Side-chain replacements in a minibinder against a plant lipid-transfer protein

A loop tyrosine, offering both an aromatic ring and a hydrogen-bonding hydroxyl, marks the site considered here on the non-specific lipid-transfer protein P3-like from Anacardiaceae. All structures and binding changes below are computed predictions, not experimental observations.

Target sequence: MSSARLIVVFMTLLSLISRPAMGDAPTCDFVVLQLNPCLSYLMKSDAAPQSGCCSGVNNLKVYSDDQTARRTICQCIEQAAQTYTMIDYSLIGGLPQKCGVSLQLPHVTPGFDCSKA

Starting design, a 70-residue minibinder: SFAAFVREAERLEERLAEGDPDEVEREFERLYEEIERRPLTRRQKVEMFQAEFRFLSRLAEARRARRAAQ

Structure prediction before any mutation:
């Protein structure tokens, strides 16, 4: 019932599955932490992403050329989308362009299939 | 109060480095359940989610560190 329990189960599962390996895809807790400053924009408290948000997006750029890493980032965002329904996910896909970062982020809907991203 | 939530969430985040992560997680869960039931402004909801994401990131890091030490 509590959303906090769902979040804990979700993050625990992701930690067991998405353990860091040498030179591989990021963990979901890393992805979420980098995008944390974007929440005020994504929840429409700010009209545009602030510099902290764009710095976090830029930190994900290192993964832009790795298909596995891109799919992992997509999965992390999609799973967050199922948990945090107050976030406007239509804003995520345009975020790299607004920040001047060469990275493709998904236009997430619940159930989006990240294997085709 | 919401200010008390923010202060206590930060304290629990700091305790992850030294305490039992399972105990700290249970304390954070109780704290979060209490605050999320209250009527919050949009700004407060943003701050609540930011505190949660930061805590969960530190929790995952603490659990990975303990597994690596075993």
């Amino acid at each position: 019932m509590s959303s906090a329990r769902l979040i804990v189960v979700f993050m625990t599962l992701l930690s067991l599955i998405s353990r860091p390996a040498m030179g591989d895809a990021p963990t979901c807790d890393f992805v979420v932490l980098q995008l944390n400053p974007c929440l005020s924009y994504l929840m429409k408290s700010d009209a545009a992403p602030q510099s902290g948000c764009c710095s976090g997006v830029n930190n994900l750029k290192v993964y832009s050329d790795d298909q596995t890493a891109r799919r992992t980032i997509c999965q992390c965002i999609e799973q967050a989308a199922q948990t945090y329904t107050m976030i406007d996910y239509s804003l995520i896909g345009g975020l790299p362009q607004k920040c001047g970062v060469s990275l493709q982020l998904p236009h997430v809907t619940p159930g989006f299939d990240c294997s085709k991203a | 109060s919401f200010a008390a939530f923010v202060r206590e969430a930060e304290r629990l985040e700091e305790r992850l480095a030294e305490g039992d992560p399972d105990e700290v997680e249970r304390e954070f869960e109780r704290l979060y359940e209490e605050i999320e039931r209250r009527p919050l402004t949009r700004r407060q909801k943003v701050e609540m989610f930011q505190a949660e994401f930061r805590f969960l990131s530190r929790l995952a890091e603490a659990r990975r560190a303990r597994r690596a030490a075993q």

The tyrosine is Y84. The binder's third helix lies against it and against the target's helical residues D29, V32, L33, N36, L39, S40 and M43, while the second helix reaches the target's N-terminal segment. Each mutant makes two replacements in the best design so far and is compared with it.

The first mutant carries K45I and R67Q in the third helix. K45 rests against the target's M86, and R67 has no lasting contact. Computed binding is about the same, so the starting design stays. I45 still meets M86 and Q67 remains free, suggesting that this methionine contact needs no charge.

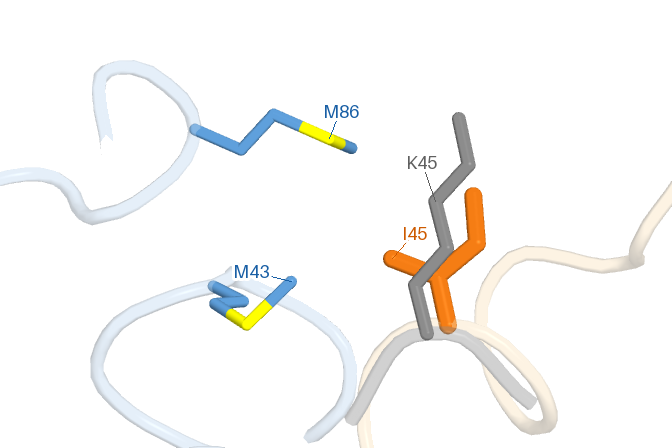
K45I beside target M43 and M86, with the old side chain gray, the new one orange and target residues blue. These views use one predicted model apiece and draw its polar contacts as dashes; only those that persist from model to model count as bonds in the text.

Next come R54E and L56F. R54 grazes the target's L33 and N36, and L56 leans on its M11. The mutant is predicted to bind far more weakly and is dropped. It has no reliable placement on the target, so the charge reversal and the bulkier ring both remain possible causes.

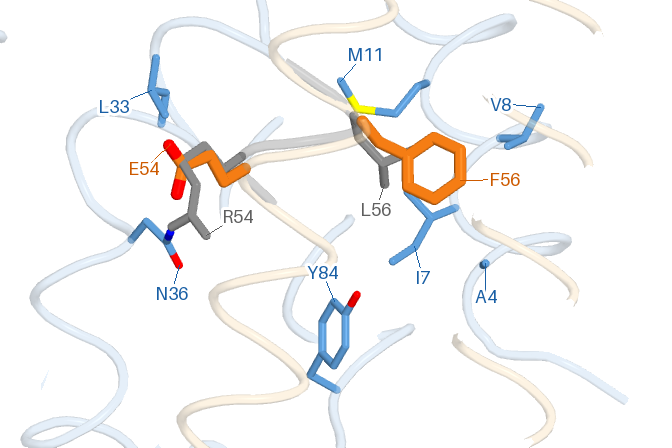
L56F and R54E, with target residues including M11, L33 and N36.

The third mutant pairs E47R with F49V. E47 has no steady partner, while F49 touches the target's M43, Y84 and M86. The modelled interface improves, and both replacements are carried forward. V49 keeps M43 and Y84 and trades M86 for L39. A compact side chain may fit this hydrophobic patch better, though R47 could contribute without direct contact.

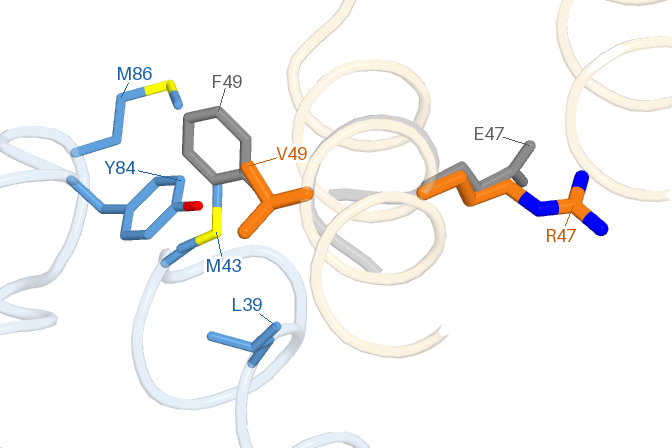
F49V and E47R, with target L39, M43, Y84 and M86.

E52D and R63Y follow. E52 touches the target's I7 and hydrogen-bonds to its Y84; R63 is unengaged. Computed binding goes up, making this the best design so far. The binder shifts, D52 keeps the Y84 bond and adds a salt bridge to target R5, and Y63 meets target L13. The binder's E25, F28 and Y32 also gather around R5. The shorter acid may favor this arrangement, but its effect cannot be separated from the tyrosine's.

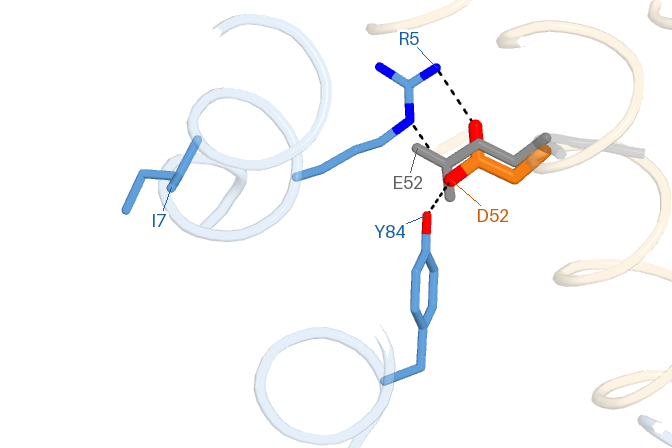
E52D with target R5, I7 and Y84.

In the fifth mutant, L56R and S57A replace residues lying against the target's V9 and L33, respectively. The modelled interaction gets weaker, and the pair is set aside. A57 still touches L33, but R56 finds no partner, and the binder's E25, F28 and Y32 lose target R5. A plausible cause is the exchange of a hydrophobic contact for a positive charge near that arginine.

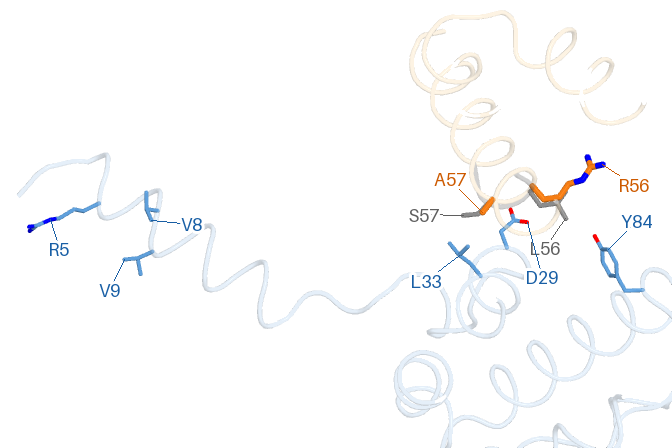
L56R and S57A, with target residues including R5, V9 and L33.

Now consider F28L with R42Y. F28, in the second helix, contacts target R5. R42, in the third, hydrogen-bonds to the backbone of target M43 and touches the adjoining K44 and S45. This mutant is expected to be a much weaker binder and is not kept. No dependable complex emerges, so the loss of arginine's backbone bond is only one candidate explanation.

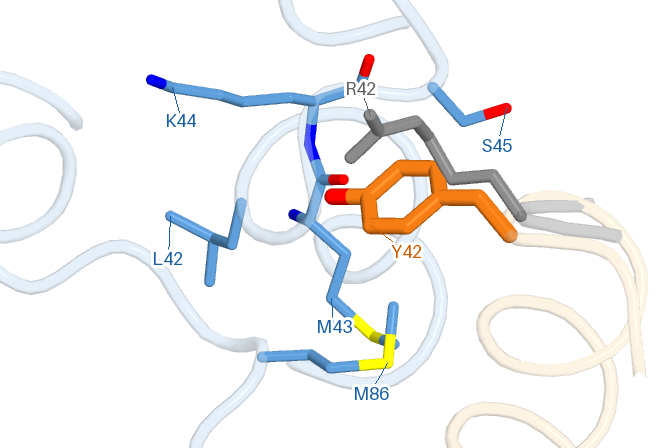
R42Y laid onto the earlier design's pose, near target M43, K44 and S45.

The seventh mutant changes the same arginine, as R42T, together with D52H, which replaces the aspartate linking target R5 and Y84. Computed binding hardly moves, and neither replacement is adopted. T42 touches only target S45. H52 keeps the Y84 hydrogen bond but loses R5, which gains a salt bridge to binder E29. Neither arginine at 42 nor an acid at 52 appears essential, although new contacts may compensate.

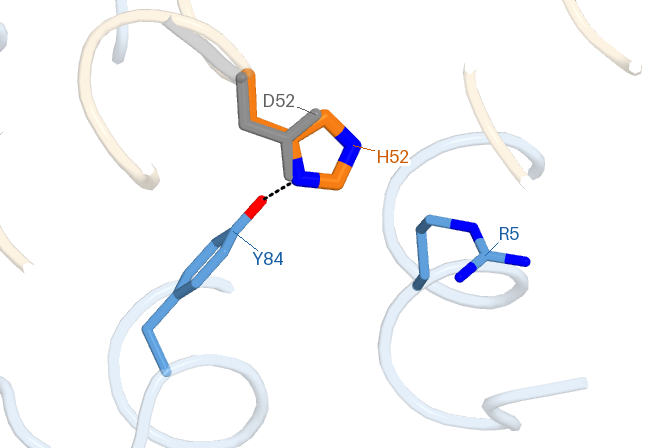
D52H with target R5 and Y84.

Q50L and A60V come next. Q50 makes hydrogen bonds with target N36, including to its backbone, and touches target L39; A60 sits against the target's L16 and D29. The modelled interface deteriorates sharply, and the mutant is discarded. Its position on the target is uncertain. Leucine cannot make glutamine's side-chain hydrogen bonds, and valine may crowd the alanine's place, so either could be responsible.

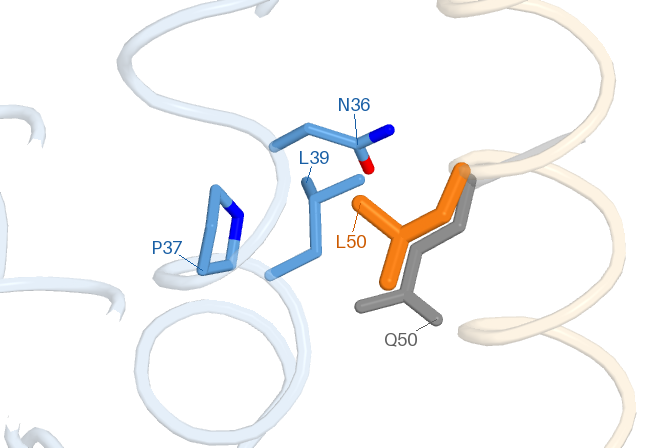
Q50L laid onto the earlier design's pose, with target N36, P37 and L39.

The ninth mutant combines Y32F and R67V. Y32 lies against target R5, and R67 only brushes target I17. It is predicted to bind about as tightly, leaving the best design so far unchanged. Neither new residue holds a contact, which suggests that the old contacts add little.

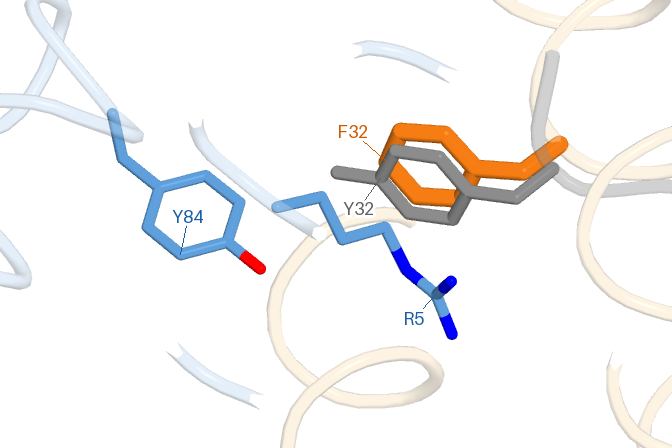
Y32F with target R5 and Y84.

A60I and R64K alter two residues that both touch the target's L16 and D29, with R64 forming a salt bridge to the aspartate. Computed binding goes down, so both are left behind. I60 meets target T12 and D29, K64 has no steady partner, and binder positions 52, 56 and 63 lose packing against the N-terminal segment. Lysine preserves the charge but not the bridge; that loss, extra bulk at 60, or both may explain the result.

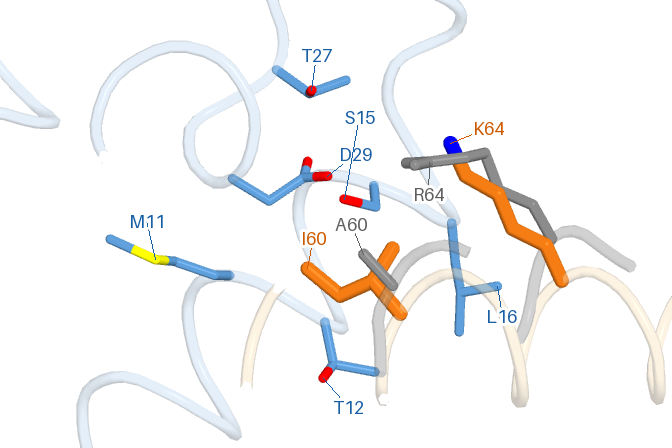
A60I and R64K, with target residues including T12, L16 and D29.

The eleventh mutant joins I35E to S57A. I35, in the second helix, makes no lasting target contact, and S57 touches target L33. This one is expected to be a stronger binder and becomes the best design so far. E35 stays free and A57 still touches L33, so these contacts do not explain the gain. Alanine favors helices and suits a leucine neighbor, but S57A is never tested alone, and its earlier pairing with L56R lowers computed binding.

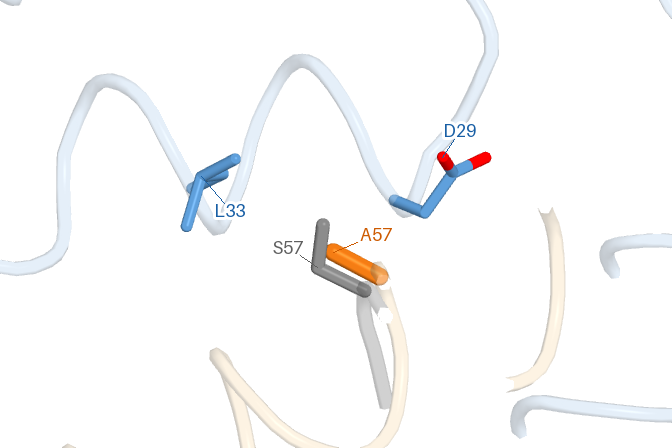
S57A with target D29 and L33.

Then come F53M and Y63K. F53 nestles among the target's V32, N36, L39 and Y84, while Y63 by now has no steady contact. The mutant is predicted to bind more weakly and is not retained. M53 loses N36 and K63 stays free. The binder shifts, gaining some contacts but losing others, including the hydrogen bond from its R64 to target T27. Flexible methionine probably fills this space less well than a flat ring.

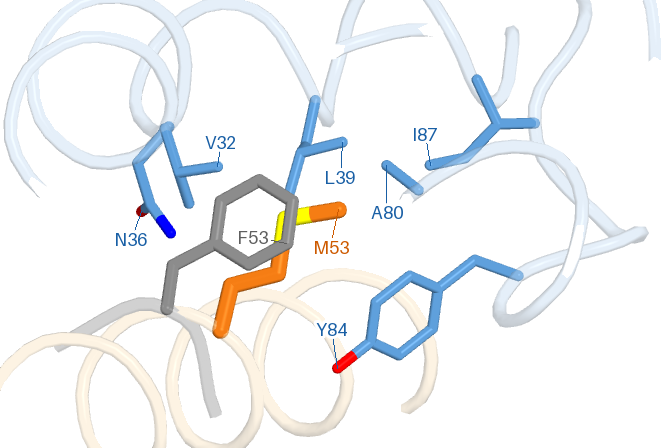
F53M among target residues including V32, N36, L39 and Y84.

The thirteenth mutant tries F53L at that same position, with V46I, whose valine lies against the target's L39, S40 and M43. Computed binding falls steeply, and the pair is rejected. The binder again shifts: L53 loses target N36, and I46 trades L39 for M86. Both substitutes for F53 thus give up the same contact, suggesting that the ring matters, though the larger residue at 46 may share the blame.

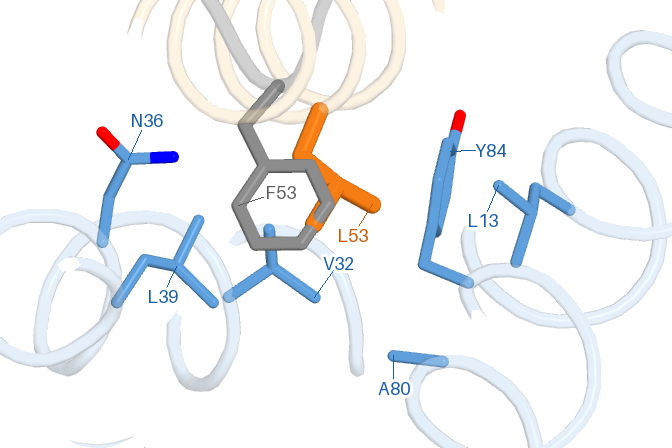
F53L among target residues including V32, N36, L39 and Y84.

In the second helix, E29D and E33P replace glutamates that only skim the target's R5 and S3, respectively. The modelled interaction gets far weaker, and neither is kept. No trustworthy binding geometry is found. Proline lacks the backbone hydrogen that a helix uses for bonding, so damage to the binder's fold seems likelier than the loss of such faint contacts as the cause.

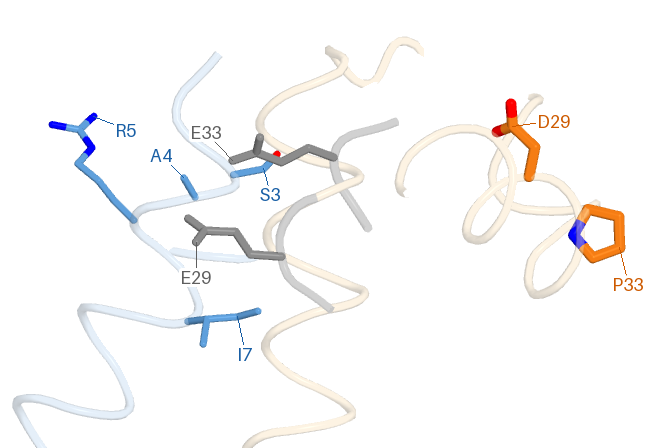
E29D and E33P laid onto the earlier design's pose, with target S3, A4, R5 and I7.

Another mutant combines Y32R with K45I. Y32 now just grazes target Y84, and K45 rests on target M86. The modelled interface deteriorates, so the best design so far stands. R32 reaches target L6 and I45 keeps M86, but the binder shifts and its R64 loses the bond to target T27. Since the earlier mutant containing K45I is neutral, the arginine is the likelier cause, although the background differs.

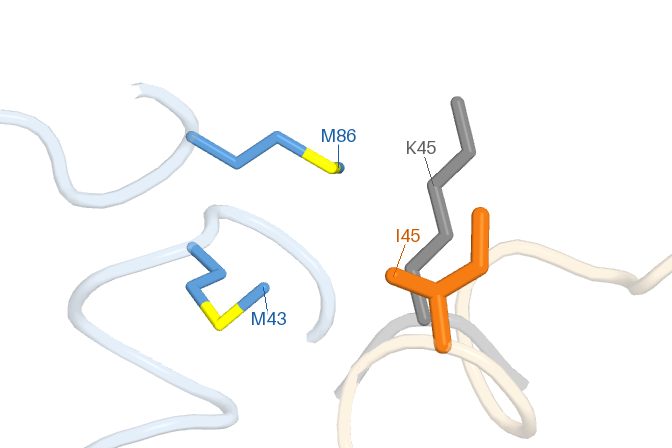
K45I with target M43 and M86.

E36K and Y63I replace two residues that currently have no steady hold on the target. Computed binding is essentially unchanged, and they are not carried forward. Neither new side chain engages the target, although binder R42 gains contact with target K44. Both positions seem tolerant.

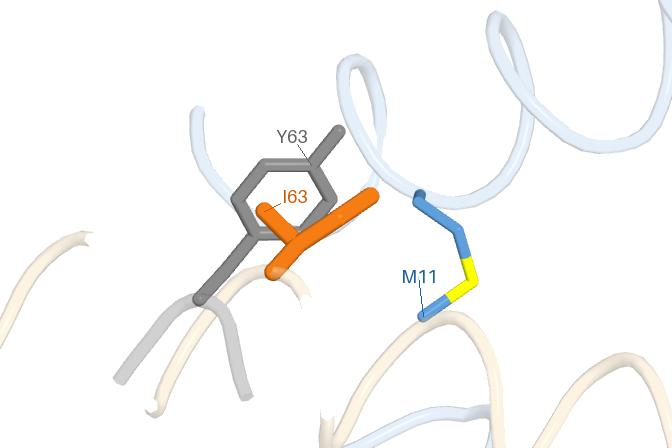
Y63I with target M11.

The best design overall is the eleventh mutant, which carries I35E, E47R, F49V, E52D, S57A and R63Y. It is predicted to bind far more tightly than the starting design, and its interface is modelled with confidence.

Final sequence: SFAAFVREAERLEERLAEGDPDEVEREFERLYEEEERRPLTRRQKVRMVQADFRFLARLAEAYRARRAAQ

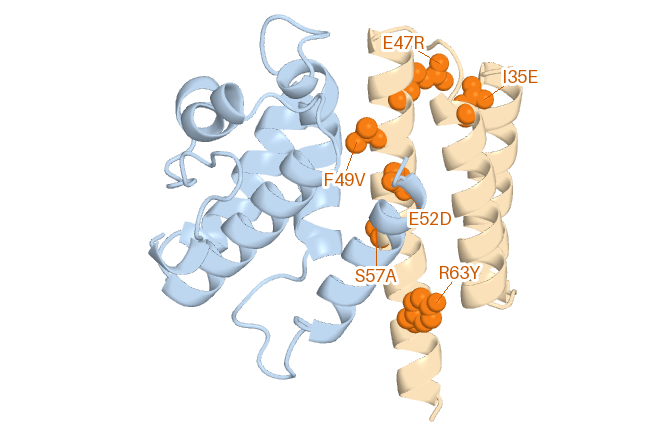
The whole final complex, with the target pale blue, the binder pale orange and side chains that differ from the start as orange spheres.

The predictions favor a binder that lays one helix along the target from D29 to M43, with Y84 alongside. At its center they favor phenylalanine at 53, against target V32, N36, L39 and Y84, and compact hydrophobic residues at 46 and 49, against target L39 and M43. Small alanines at 57 and 60 face target L33 and D29. Because the replacements come in pairs, each individual preference is an inference.

The favored polar contacts are glutamine at 50 for target N36, a hydrogen-bonding residue at 52 for Y84, and arginine at 64 for T27 and D29. The edge is more forgiving, with threonine at 42 and isoleucine at 45 each appearing in a neutral mutant. Contacts with the target's N-terminal segment come and go, and none is steady in the final interface.

The changes to avoid, on these predictions, are removing the ring at 53, enlarging 60, giving up the hydrogen bonds at 50 or the salt bridge at 64, and putting proline in the second helix. Arginine at 32, arginine or phenylalanine at 56, glutamate at 54 and the combination of F28L with R42Y also accompany weaker computed binding.